User: The target is a PIN domain-containing protein from Bifidobacterium pullorum, possibly just one domain of it, and the binder is a 90-residue minibinder.

Target: MVRLLFDTNILLDLCNVNRVPFHQDALDLLTRCVRRGDVEMMVCVASLNDVYYVLRRHYGSERQARQYVGKLMELFDVRPLLPRHARRSLASDEPDFEDGLIRAVAECSCTVRKQATENKR

Starting binder: QEEDEDRVIIVRSGYDSRRGAESAEDTLAYVERQLPGDPRDSEEERIFKEIYALLAAAALNPEAREEILEEIFDLLAFLVRRRKRRRRRQ

What is the site like?

Reply: It includes the target's first strand, around R3 to F6, an acidic patch at D7 and D99, and a helix running through L27, T31 and V34 to the basic R35 and R36. Further helices contribute Y68, K71, E74 and L75. All structures and binding effects here are computed predictions, not measurements.

User: Does the variant with binder edits D6N and L35F retain less affinity than the starting design?

Reply: No, its predicted affinity is about the same. Loop position 6 only grazes the target either way. F35, also in a loop, keeps leucine's backbone hydrogen bond to target R36 but loses contact with target V2. The start remains the working design.

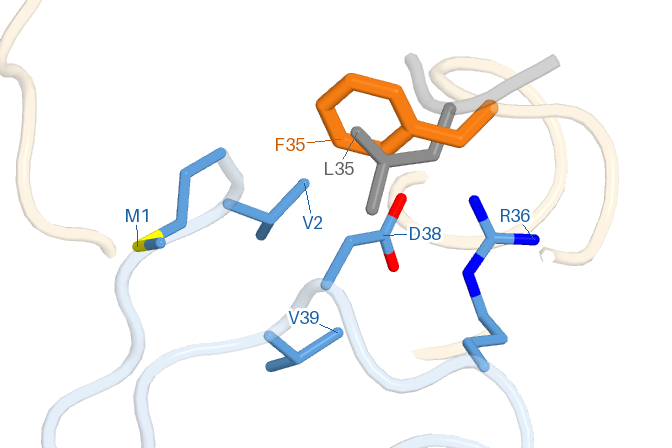
L35F near target V2, R36 and D38, with the old side chain gray, the new one orange and target residues blue. In every panel, a dashed line is a polar contact in that particular model; the text goes by what most predictions agree on, which may be fewer bonds.

User: If I pair L35F with R40Q, what happens?

Reply: Predicted binding stays put. F35 now reaches target M1 and V2. Loop residue Q40 replaces a positive charge beside target R35 with a hydrogen bond to its backbone. That looks favorable, but the binder's strand loses some packing, and neither edit is kept.

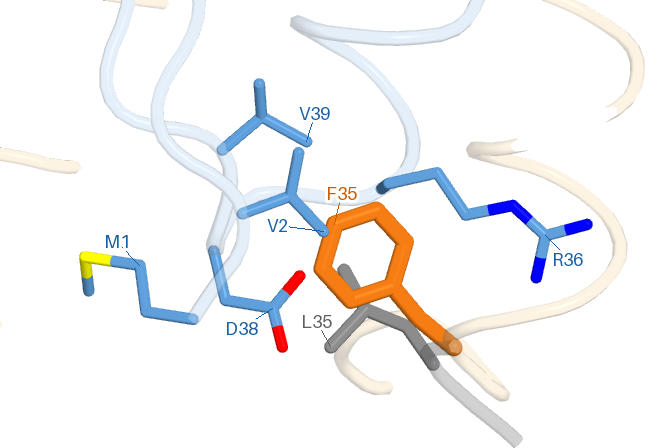
L35F beside target M1, V2, R36 and D38.

User: Would Y52H with A77F compromise the binder's hold?

Reply: Unlikely; the modelled hold is about the same. H52, in the second helix, all but loses tyrosine's contact with target T31. F77, in the third, lies against target E74 as alanine does, so its bulk finds no new partner.

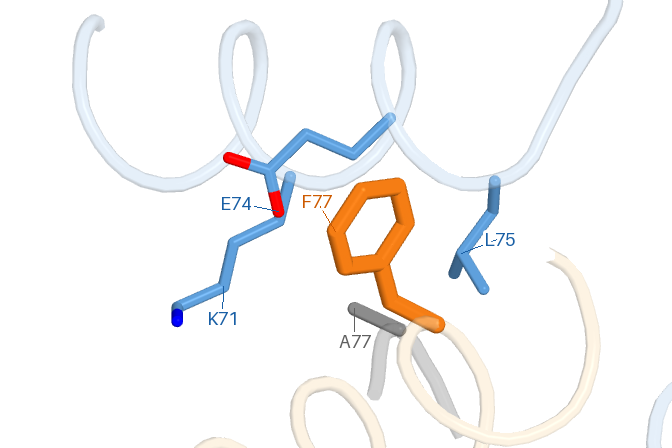
A77F beside target K71, E74 and L75.

User: Could you check whether D38S with E45R gives the target a stronger partner?

Reply: No, an equivalent one is predicted. Serine in the binder's loop only brushes target R35, and the charge reversal in the second helix removes a salt bridge to that arginine. The bridge therefore seems dispensable.

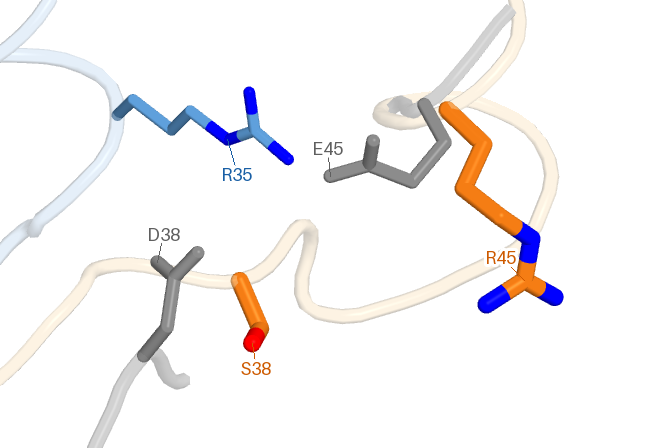
D38S and E45R near target R35, with the old binder laid onto the new pose.

User: Classify the effect of R12E with E32D on binding.

Reply: Essentially unchanged, by prediction. D32, in the first helix, keeps the salt bridge to target R32. Loop residue E12 gives up bridges to target D7 and D99 and sets a like charge near D7. The contacts don't explain why that costs so little.

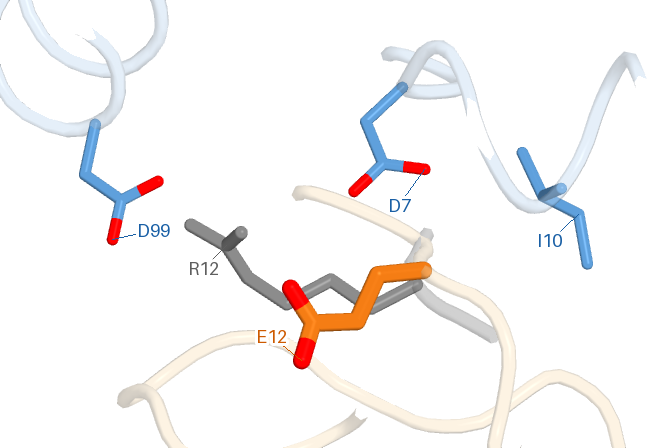
R12E near target D7, I10 and D99.

User: Does the E2D and I10L variant retain less affinity?

Reply: No, the computed affinity is similar. Binder position 2 has no steady contact. On the binder's strand, L10 keeps target I102 and trades R103 and A106 for L5, suggesting that either hydrophobic shape fits.

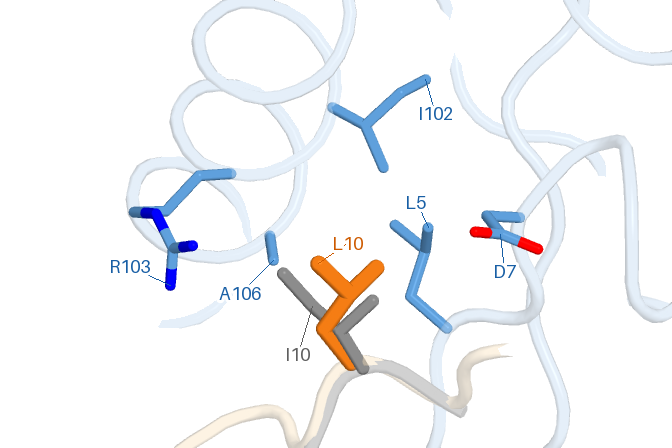
I10L among target L5, I102, R103 and A106.

User: What happens if I introduce R81K and K84Y?

Reply: Binding is expected to stay level. Both sit in the third helix, where lysine preserves the positive charge and the salt bridge to target E74. Position 84 has no lasting target contact with either side chain.

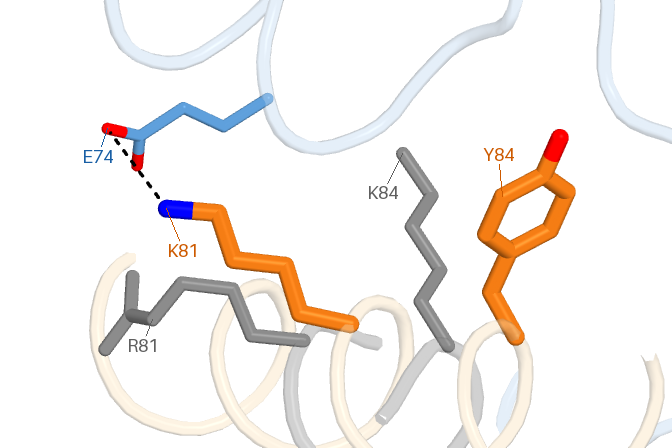
R81K and K84Y near target E74.

User: Would R7N with R65F loosen the hold?

Reply: Probably not; the predicted hold barely moves. Strand position 7 just skims target R3. F65, in the third helix, spreads from target V17 onto C15, N16 and H23, but binder L69 loses V17 and H23. Packing seems to be redistributed more than added.

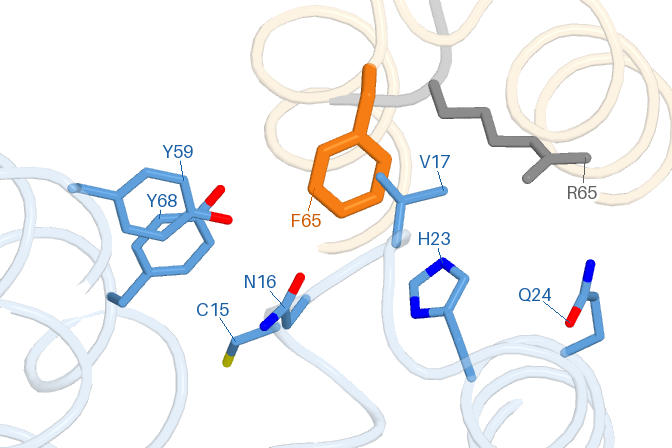
R65F near target C15, N16, V17 and H23.

User: Does A77P with L79N make a stronger partner?

Reply: No, a far weaker one is predicted, with no reliable bound arrangement. In the working design, these third-helix residues rest on target E74 and V34, respectively. Proline lacks the backbone hydrogen a helix needs, and asparagine puts a polar group at a hydrophobic contact. Either could be responsible, so both are discarded.

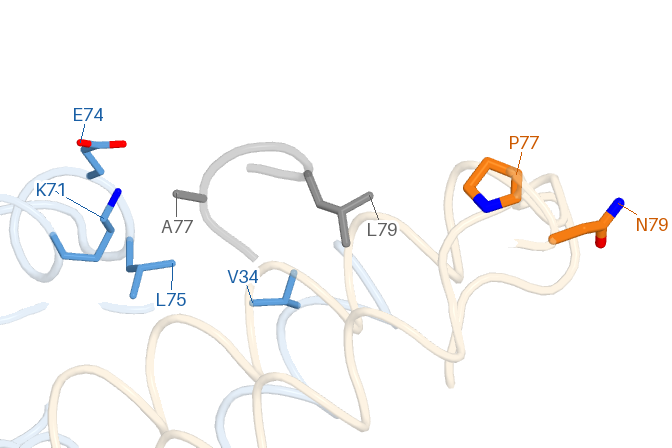
A77P and L79N near target V34 and E74, with the variant laid onto the earlier design's pose.

User: How would you classify E45K with R83E?

Reply: As unchanged in predicted binding. K45 loses the bridge to target R35. E83, in the third helix, still touches target G37 but no longer hydrogen-bonds to the backbone of target V34 and R35. New salt bridges elsewhere, including binder K84 to target D77, may compensate.

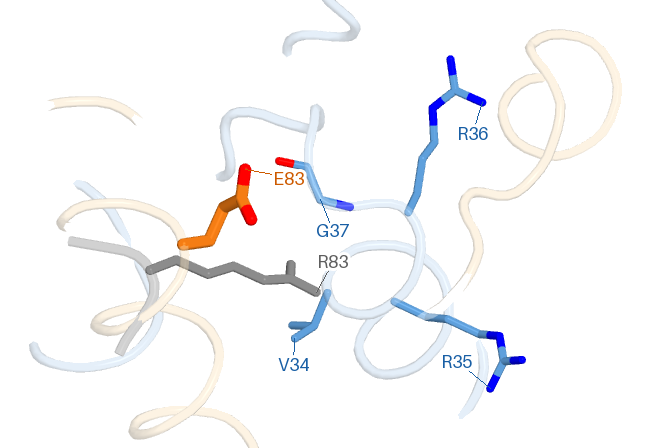
R83E beside target V34, R35 and G37.

User: Does the D6E and A77L variant lose affinity?

Reply: No, modelled affinity holds steady. E6 remains at the fringe, while L77 extends from target E74 to K71 and L75. Position 77 thus appears to have room for larger helix-compatible residues, without obvious benefit.

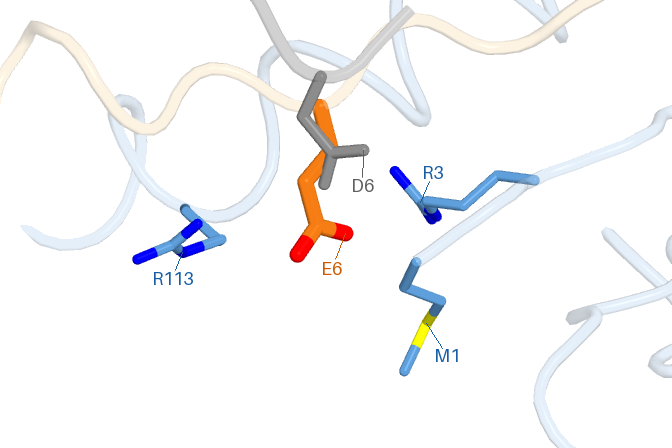
D6E near target M1, R3 and R113.

User: What do D38V and R40L do to binding?

Reply: Predicted binding increases. Where aspartate hardly touches the target, V38 forms a backbone hydrogen bond with target R36 and rests on G37. L40 packs against target R35, removing a like-charge pairing, although binder E45 loses its bridge there.

Nonpolar side chains may seat this loop better, since arginine offers a hydrocarbon stem as well as a charge. The variants with polar S38 or Q40 show no predicted gain, but neither new edit is isolated. Both enter the working design.

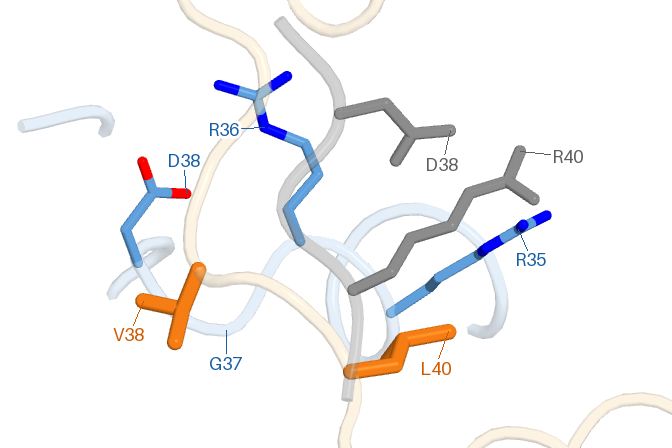
D38V and R40L beside target R35, R36 and G37, with the old binder laid onto the new pose.

User: Would adding E3L and I9T compromise that hold?

Reply: Unlikely; the computed hold matches the new working design's. Binder position 3 stays clear of the target. T9 keeps the backbone hydrogen bonds to target R3 and L5 and the packing on L4, plausibly because threonine, like isoleucine, is beta-branched and suits a strand.

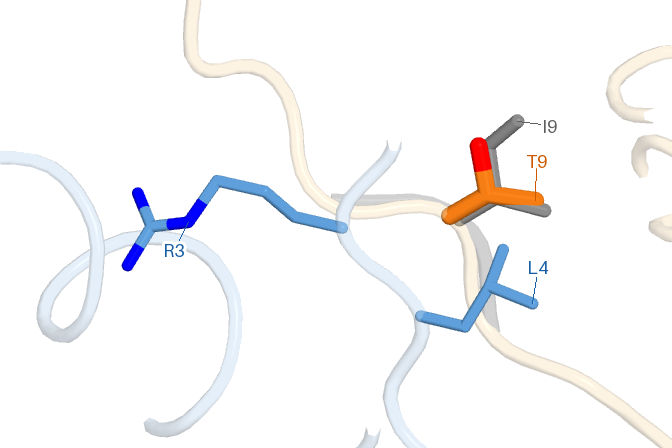
I9T beside target R3 and L4.

User: Could you check whether Y15F with L28F makes a stronger partner?

Reply: The prediction is an equivalent one. Loop residue F15 keeps target F22 but loses R19. F28, in the first helix, adds target R36 to its contacts with L29 and R32, with no net advantage for the pair.

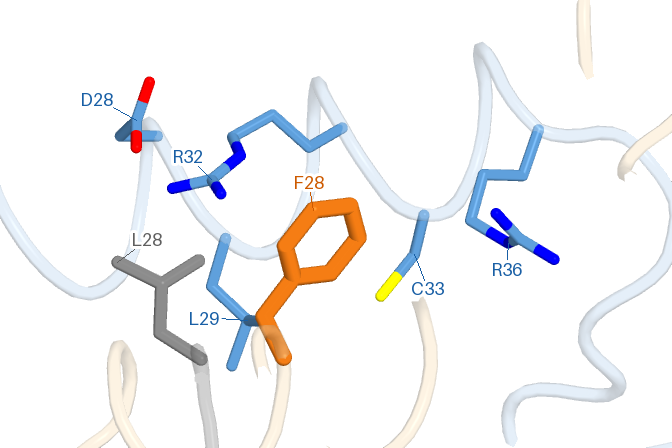
L28F near target L29, R32 and R36.

User: Classify the effect of E5F with L76H.

Reply: No appreciable change is predicted. Loop residue F5 gains a contact with target C110. H76, in the third helix, keeps leucine's packing on target L30, T31 and V34 and hydrogen-bonds to T31, which may offset the cost of its polarity.

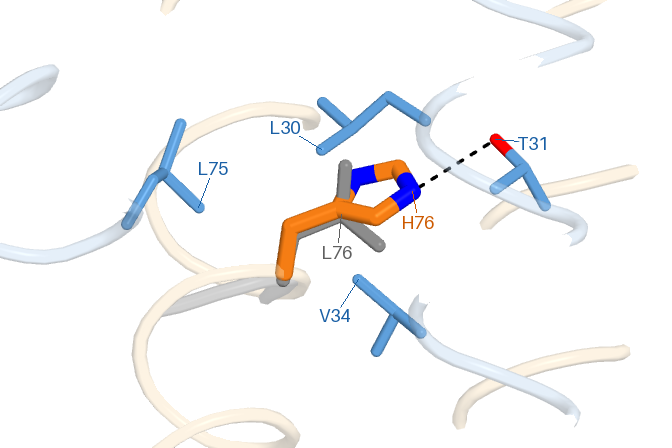
L76H against target L30, T31 and V34.

User: Does the Y15S and V31L variant retain less affinity than the working design?

Reply: No, it is predicted to hold more. S15 still touches target F22 and loses R19. In the first helix, L31 shifts from target L4 to V2, stays against R36 and adds a backbone hydrogen bond to it. Nearby, binder E25 gains a salt bridge to target R32, though it also nears target D28.

Leucine's longer reach and stronger helix preference may help, but the credit can't be separated from Y15S. Both edits are kept.

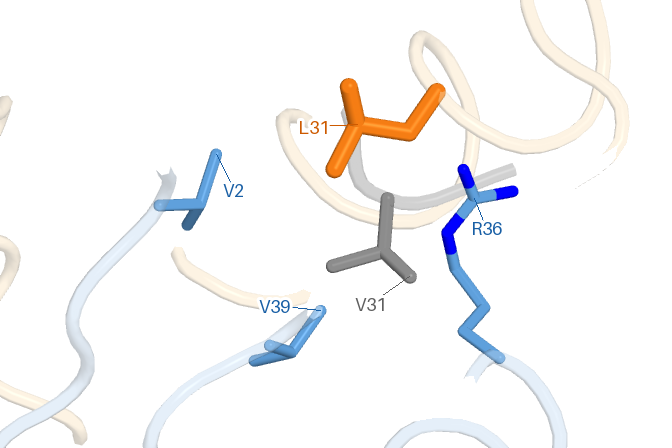
V31L near target V2 and R36, with the old binder laid onto the new pose.

User: Which design is best overall?

Reply: The one carrying Y15S, V31L, D38V and R40L. It is predicted to bind far better than the start, with a confidently modelled interface.

Final binder: QEEDEDRVIIVRSGSDSRRGAESAEDTLAYLERQLPGVPLDSEEERIFKEIYALLAAAALNPEAREEILEEIFDLLAFLVRRRKRRRRRQ

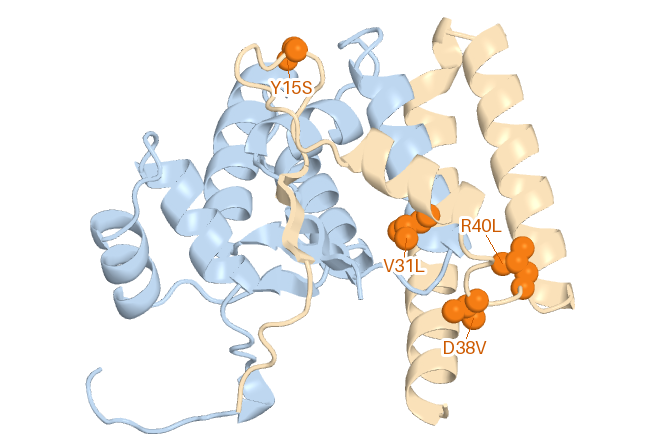
The whole final complex, with the target pale blue, the binder pale orange and the changed side chains as orange spheres.

User: What does this target want from a binder?

Reply: The predictions favor a strand at binder positions 7 to 11 that pairs with the target's backbone at R3, L5 and D7, with hydrophobic side chains at 10 and 11. Binder F48, L69, F73, L76 and V80 supply nonpolar packing over the target's helices, though of these only 76 is varied, and it tolerates histidine.

The predicted gains come with nonpolar V38 and L40 against target R35 to G37, and with L31, against target V2 and R36, paired with a small S15. Individual salt bridges seem negotiable, and extra aromatic bulk at 28, 35, 65 or 77 brings no clear gain. The predictions favor keeping the third helix regular and its contact face hydrophobic, avoiding above all proline at 77 combined with asparagine at 79.